# Side-chain swaps in a nanobody against a copper-binding protein

The target is a four-helix bundle copper-binding protein from Lewinellaceae.

Target sequence, possibly one domain of the protein: MPAPITPAYTEYLVRCRACLGMCRHCLEETTPEEACHESLPDVILALEVATILIELRSEEAYDKLRSCAEACAFSATNWEEYAHPFTRQCASACRMVFDYWCANADTISTIC

Starting nanobody, numbered sequentially rather than by an antibody scheme: EVQLVESGGGLVQAGGSLRLSCVASGIISTHNVLAWYRQPPGNERDWVATINNRRAMYADSVKGRFTVSRDNAKNTLYLQMNSLEPEDTATYYCWDTDNKIWGQGTLVTVSS

In silico complex, binder last:
């Protein structure tokens, strides 16, 4: 039987799943002409892989979570100034993933 | 309902190559995220690669040797496996992240 997911990873997973849902919704509701549309698929991919690795209890999970949190922070910063409400909602959800990482990770991110 | 059918598995000598295919029987969203997993004999299912419309991410153990790609016109996901090692012996599964559907699997055996 695989070990239970730790409480810290469980909370990370919750935030990643919420962010994924928001980003997918934003991708469906925006057009390719919006600047965020170019980066949304890549943020979604990073979040998908992060959730996969947590669920599998993979030893790769930590490094992929760090990379995912950093990608979320870069995207949130780039999207926060847009007027489109879905883009701002995505930025907020991505910010929550990054903030949780900063509060709970042992490694120091350069962008924290 | 989407069904996924993997093919292309078989016996290959170490150092060899194989190309796996995964054909979907229904309509897949253009933003759908698709993945390959593998289950070595007697072990848990493990993540191999994940792809969106333009980018892919890979497990460290296969990076540089495996390439995932998709042909949206044919509803087909591919896994090109080069420089195969005995440790790559597994049943390979296609996964549709949005519909939460697994394929039946295709067995790859890499002999020394």
């Amino acid at each position: 039987m695989p070990a239970p997911i730790t409480p810290a990873y469980t909370e990370y997973l919750v935030r990643c799943r919420a962010c994924l849902g928001m980003c997918r919704h934003c991708l469906e509701e925006t057009t390719p002409e919006e600047a965020c549309h170019e980066s949304l698929p890549d943020v979604i991919l990073a979040l998908e892989v992060a959730t996969i690795l947590i669920e599998l209890r993979s030893e790769e999970a930590y490094d992929k979570l760090r990379s995912c949190a950093e990608a979320c922070a870069f995207s949130a910063t780039n999207w926060e100034e847009y007027a489109h409400p879905f883009t701002r909602q995505c930025a907020s959800a991505c910010r929550m993933v990054f903030d949780y990482w900063c509060a709970n990770a042992d490694t120091i991110s350069t962008i924290c | 309902e989407v069904q996924l059918v993997e093919s292309g598995g078989g016996l290959v000598q170490a150092g060899g190559s194989l190309r796996l295919s995964c054909v979907a029987s229904g309509i897949i969203s253009t933003h759908n995220v698709l993945a390959w997993y593998r289950q070595p004999p007697g072990n848990e299912r493990d993540w191999v690669a994940t792809i969106n419309n333009r980018r892919a991410m890979y497990a460290d153990s296969v990076k540089g040797r495996f390439t995932v790609s998709r042909d949206n016109a044919k509803n087909t996901l591919y896994l090109q496996m080069n420089s195969l090692e005995p440790e790559d012996t597994a049943t390979y599964y296609c996964w549709d992240t949005d519909n939460k559907i697994w394929g039946q699997g295709t067995l790859v055996t890499v002999s020394s």

Every structure and outcome here is computed, so each verdict rests on a prediction and not on an experiment.

## 1. Asn52Tyr

Swapping Asn52 for tyrosine in the nanobody's CDR2 loop is predicted to impair binding severely. The asparagine donates a hydrogen bond to the backbone of target Pro41. A large, rigid ring may not fit in its place, though this variant cannot be positioned reliably enough to tell.

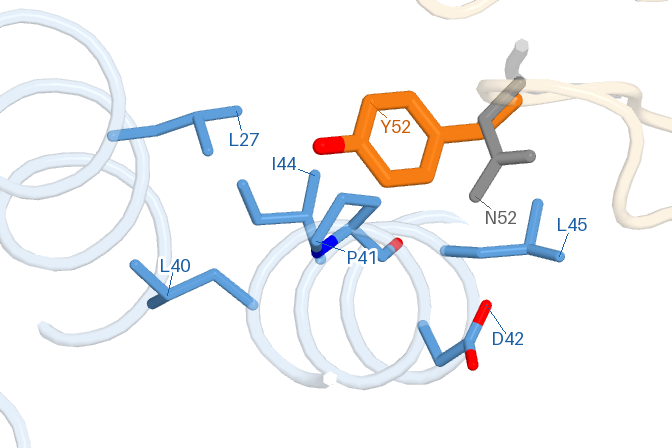
Asn52Tyr is laid onto the earlier design's pose, with the old side chain gray, the new one orange, and target Leu27, Leu40, Pro41, Asp42, Ile44 and Leu45 blue. In every panel, a dashed line is a polar contact in that particular model; the description keeps to bonds found in a majority of the models.

## 2. Ala59Leu

With Ala59Leu, also in CDR2, predicted binding is weaker. Alanine only grazes target Glu60, and the leucine's contacts are uncertain. A larger hydrocarbon group is plausibly a poor neighbor for a carboxylate, which prefers water or hydrogen-bond donors.

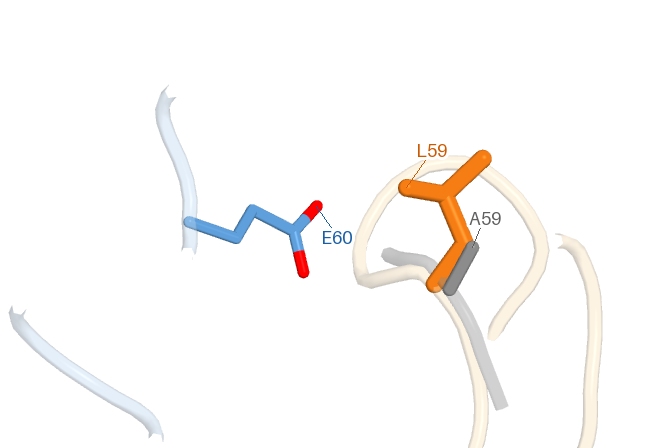
Ala59Leu is shown beside target Glu60.

## 3. Arg55Tyr

The CDR2 swap Arg55Tyr is expected to hurt badly. Arginine lies against target Asp42 and forms a salt bridge with it. Neutral tyrosine cannot supply that charge pairing, which may be why the variant finds no convincing placement.

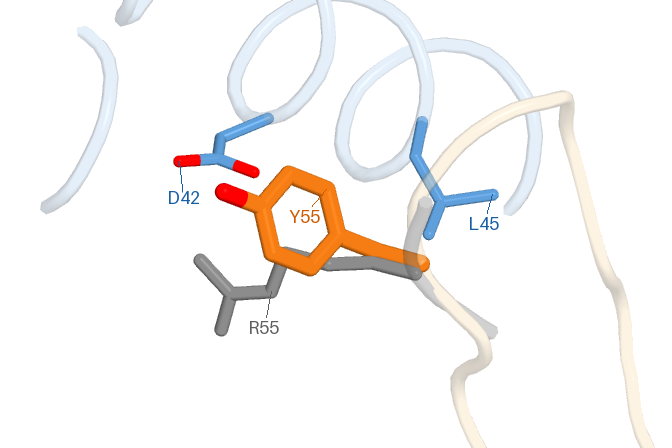
Arg55Tyr appears with target Asp42 and Leu45.

## 4. Asn52Arg

Asn52Arg is predicted to impair binding. It removes the amide that bonds to the backbone of target Pro41, and no dependable contacts emerge in exchange. Although the target has acidic residues nearby, a long, charged side chain may sit awkwardly beside its nonpolar Ile44 and Leu45.

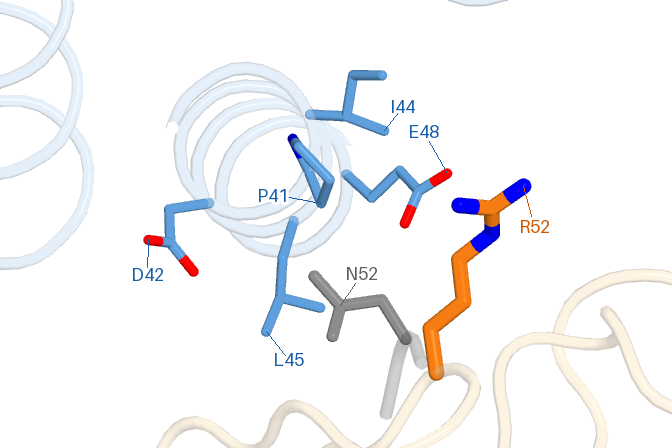
Asn52Arg is drawn among target Pro41, Asp42, Ile44, Leu45 and Glu48.

## 5. Met57His

Predicted binding is much weaker with Met57His in CDR2. Methionine rests against target Leu45, Val49 and Lys64, whereas the histidine variant has no clear binding geometry. A polar ring is probably a poor substitute for a flexible, nonpolar chain on this largely greasy surface.

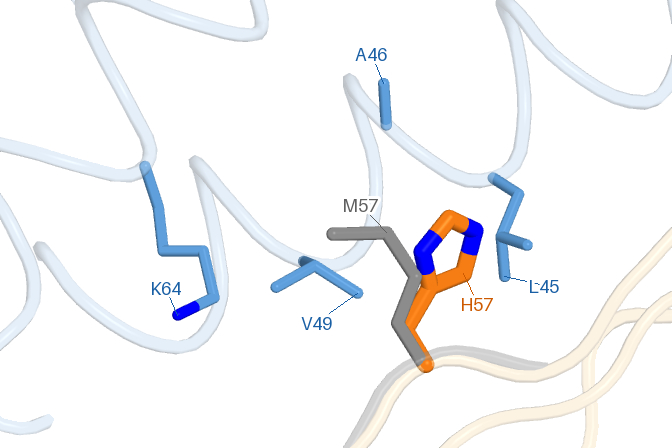
Met57His is overlaid on the earlier design's pose near target Leu45, Ala46, Val49 and Lys64.

## 6. Asn52Ala

Trimming the side chain with Asn52Ala is expected to hurt greatly. A methyl group cannot make the hydrogen bond to target Pro41 and probably offers too little packing to compensate. The modelled complex is too uncertain to confirm this. The starting nanobody remains the working design.

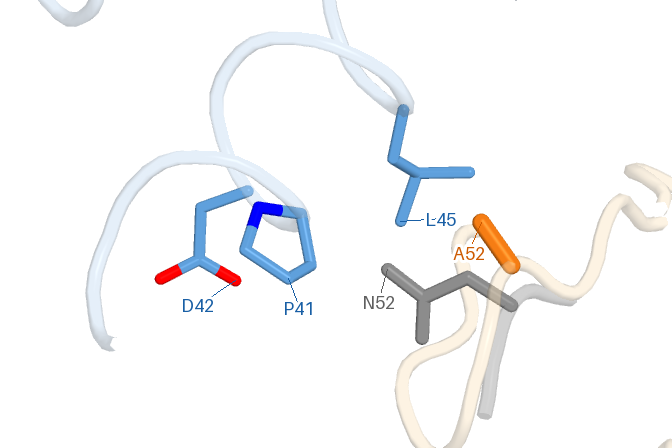
Asn52Ala is shown with target Pro41, Asp42 and Leu45.

## 7. Thr30Ile

Thr30Ile, in CDR1, is predicted to improve binding and enters the working design. Neither threonine nor isoleucine touches the target consistently, so contacts do not explain the gain. An indirect effect on the loop's shape is one possibility.

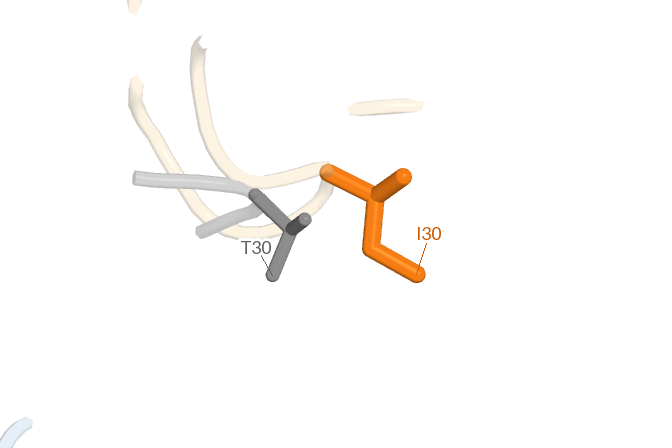
Thr30Ile is shown with no target residue close enough to draw.

## 8. Asn52Leu

Predicted binding is stronger with Asn52Leu, which joins Thr30Ile in the working design. Just before the swap, asparagine forms hydrogen bonds to target Asp42 and the Pro41 backbone. Leucine trades these for nonpolar contact with target Pro41 and Ile44, suggesting that a hydrophobic side chain of suitable shape can more than repay the lost bonds.

Other contacts shift too. Binder Arg55 gains contact with target Pro41 and a hydrogen bond to the Glu38 backbone, and binder His31 meets target Glu28. Binder Tyr37 and Thr50 lose touch with target Ile52 and Val49, respectively.

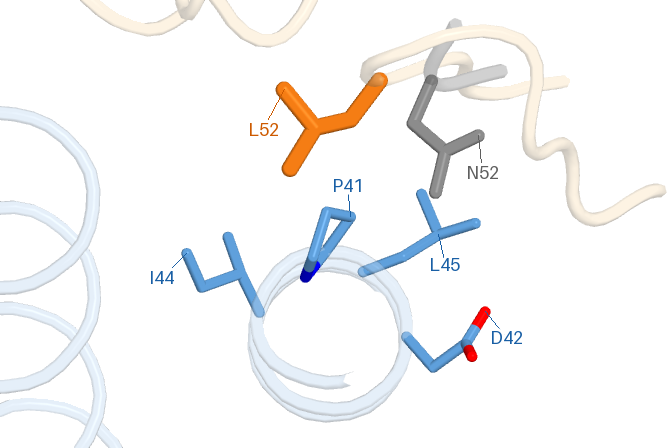
Asn52Leu appears among target Pro41, Asp42, Ile44 and Leu45.

## 9. Arg55His

Arg55His is predicted to impair binding sharply. In the working design, arginine bonds to the backbone of target Glu38, leans on Pro41 and Asp42, and pairs with the charge of Asp42. Histidine is shorter and mostly neutral, so it probably cannot cover these roles, and its own contacts remain unresolved.

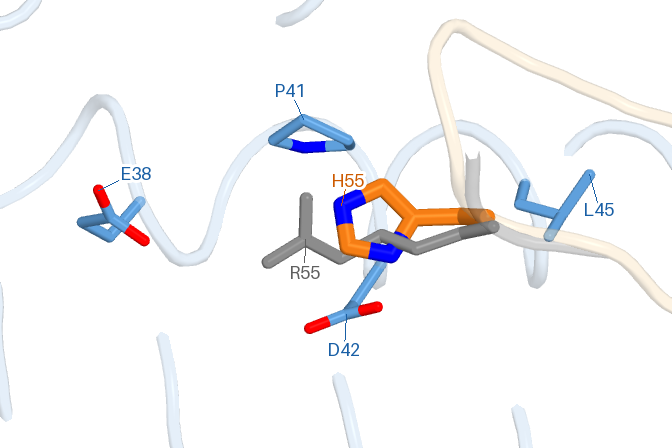
Arg55His is superimposed on the earlier design's pose with target Glu38, Pro41, Asp42 and Leu45.

## 10. Leu52Val

Shortening the side chain with Leu52Val makes predicted binding much weaker. Leucine reaches target Pro41 and Ile44, while the valine variant yields no trustworthy arrangement. Valine is one carbon smaller and branches closer to the backbone, so reach and shape appear to matter as well as hydrophobicity.

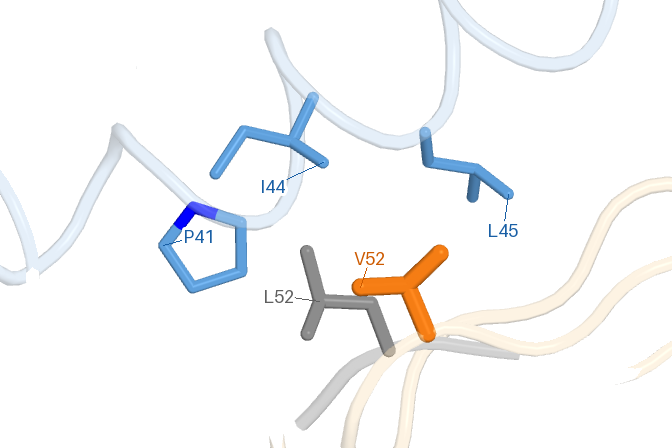
Leu52Val is drawn beside target Pro41, Ile44 and Leu45.

## 11. Ala56Phe

Ala56Phe, in CDR2, is expected to hurt considerably. Despite its bulk, phenylalanine only brushes target Leu45, just as alanine does. Binder Tyr37 regains contact with target Ile52, and binder His31 loses target Glu28. These small shifts do not readily account for so large a drop.

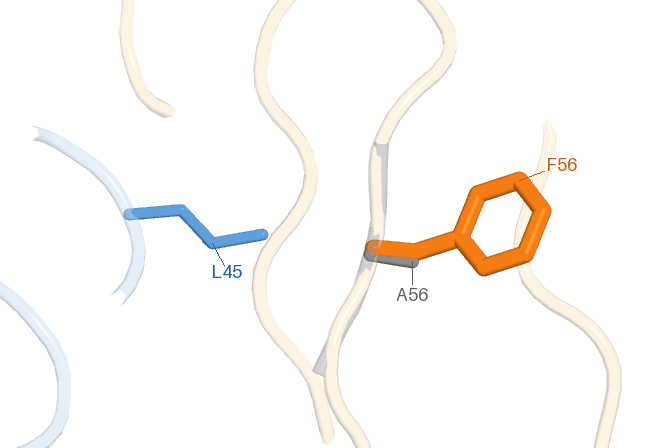
Ala56Phe is shown next to target Leu45.

## 12. Asn53Val

Predicted binding is essentially unchanged by Asn53Val in CDR2, and the swap is not kept. Both residues merely skim target Pro41. Binder Arg55 loses its contact with that proline, while binder Asp98 no longer sits near the like charge of target Glu28. These changes may offset each other, or both may be minor.

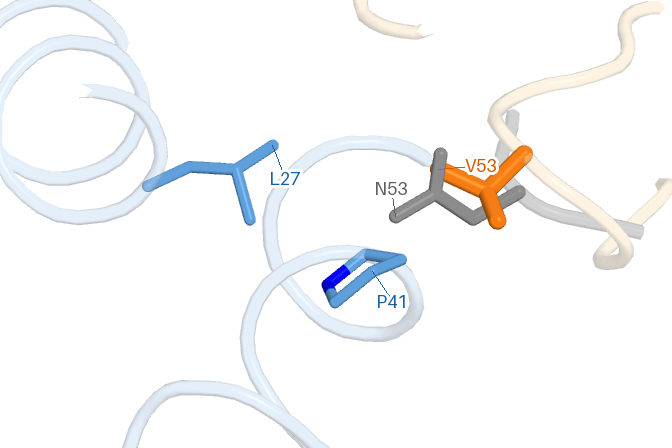
Asn53Val appears with target Leu27 and Pro41.

## 13. Asn53Pro

At the same position, Asn53Pro is predicted to impair binding heavily. Asparagine has only a glancing contact with target Pro41 to lose, yet the variant cannot be placed with confidence. Since valine is tolerated, the likelier cause is the backbone: proline restricts its angles and removes its amide hydrogen, which could distort the loop carrying binder Leu52 and Arg55.

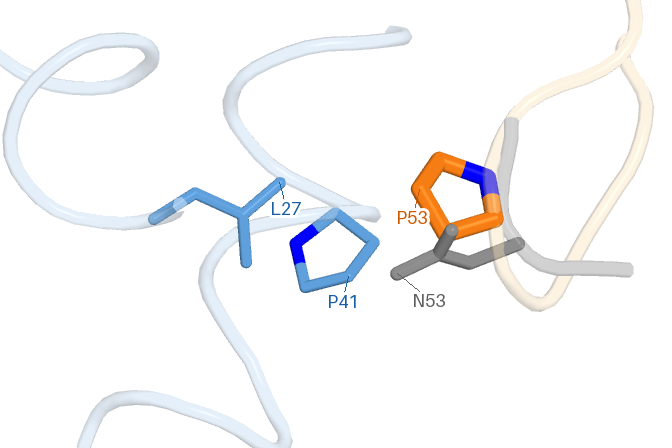
Asn53Pro is laid onto the earlier design's pose beside target Leu27 and Pro41.

## 14. Ile51Thr

The CDR2 swap Ile51Thr is expected to make little difference, and the working design keeps isoleucine. Either side chain makes only marginal contact with target Leu45. The close approach of binder Asp98 to target Glu28 again disappears without an evident benefit.

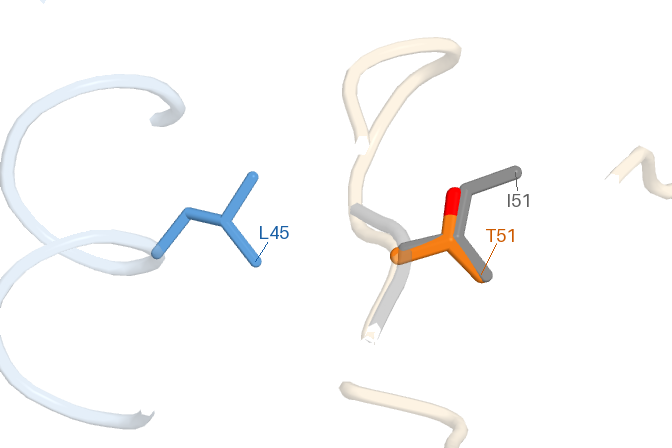
Ile51Thr is drawn with target Leu45.

## 15. Arg55Leu and Asp98Ser

Combining Arg55Leu with the CDR3 swap Asp98Ser leaves predicted binding far weaker. Two salt bridges are given up, from binder Arg55 to target Asp42 and from binder Asp98 to target Arg24, and the new contacts cannot be read reliably. The earlier swaps at position 55 make the missing arginine a reasonable suspect, but this variant does not separate the two effects.

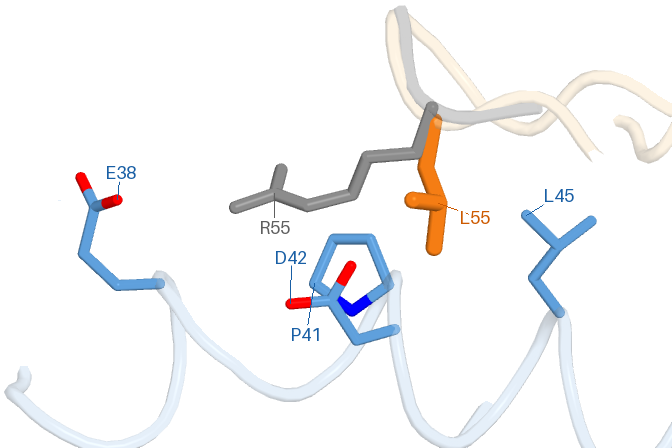
Arg55Leu is overlaid on the earlier design's pose among target Glu38, Pro41, Asp42 and Leu45.

## 16. Met57Phe

Met57Phe is expected to hurt a great deal. Methionine's fit against target Leu45, Val49 and Lys64 gives way to a poorly defined complex. Phenylalanine is hydrophobic yet fares badly, as histidine does, which suggests that this spot needs a slender, flexible chain and has trouble accommodating a ring.

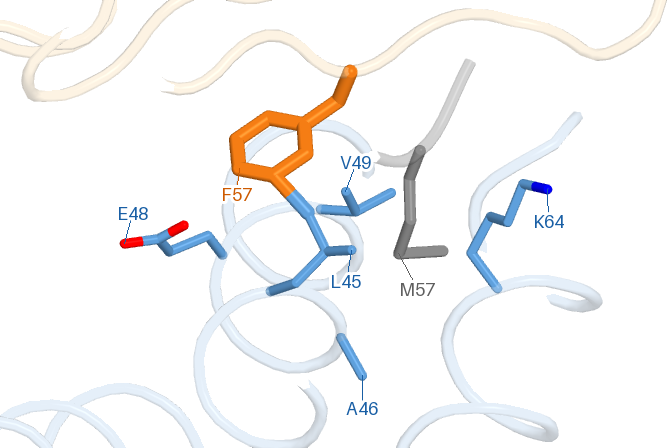
Met57Phe is shown with target Leu45, Ala46, Glu48, Val49 and Lys64.

## 17. Ala59Ser and Asp98Gln

Together, Ala59Ser and Asp98Gln are predicted to improve binding, and both enter the working design. Where alanine scarcely reaches target Glu60, serine forms a hydrogen bond to it. Glutamine gives up aspartate's salt bridge with target Arg24 but still lies against that residue, and it removes a negative charge near target Glu28. Binder His31 also gains a backbone hydrogen bond to target Arg24.

Both swaps make chemical sense beside acidic target residues, but neither is tested alone, so the credit belongs to the pair.

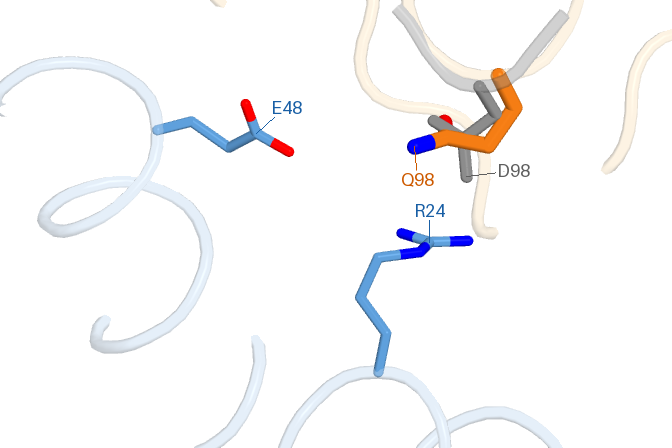
Asp98Gln appears with target Arg24 and Glu48.

## The resulting design

The best design overall carries Thr30Ile, Asn52Leu, Ala59Ser and Asp98Gln. Its predicted binding is much stronger than that of the starting nanobody, and its interface is modelled with confidence.

Final sequence: EVQLVESGGGLVQAGGSLRLSCVASGIISIHNVLAWYRQPPGNERDWVATILNRRAMYSDSVKGRFTVSRDNAKNTLYLQMNSLEPEDTATYYCWDTQNKIWGQGTLVTVSS

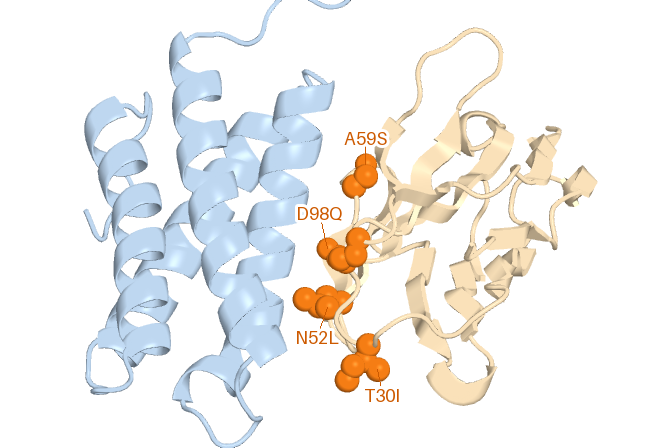
The whole final complex shows the target in pale blue and the binder in pale orange, with side chains that differ from the start as orange spheres.

## What this target wants from a binder

The predictions favor closely fitted nonpolar side chains over the target's helical patch of Pro41, Ile44, Leu45, Val49, Ile52 and Leu53. Binder Leu52 covers the first three in the final model, and binder Met57 spans target Leu45, Val49 and Lys64. Binder Tyr37, Trp47 and Thr50 complete the cover, while binder His31 and Val33 add contacts from CDR1, although no swap tests these five.

Around that patch, the predictions favor polar groups suited to a mostly acidic rim. Binder position 55 does best with arginine, which reaches both the charge of target Asp42 and the backbone of Glu38. Binder Asp60, also untested, keeps a salt bridge to target Lys64. A small hydrogen-bond donor at binder position 59 and a neutral amide at 98 are favored as a pair, and isoleucine is preferred to threonine at 30 for reasons the contacts leave open.

The binder changes to avoid, on these predictions, are replacing Arg55, putting a ring at 57, adding hydrophobic bulk at 56 or 59, and placing proline at 53. At binder position 52, alanine and valine appear too short, tyrosine too bulky, and arginine too long or too polar. Even on its greasy patch, this target seems to reward a hydrophobic side chain only when the shape also fits.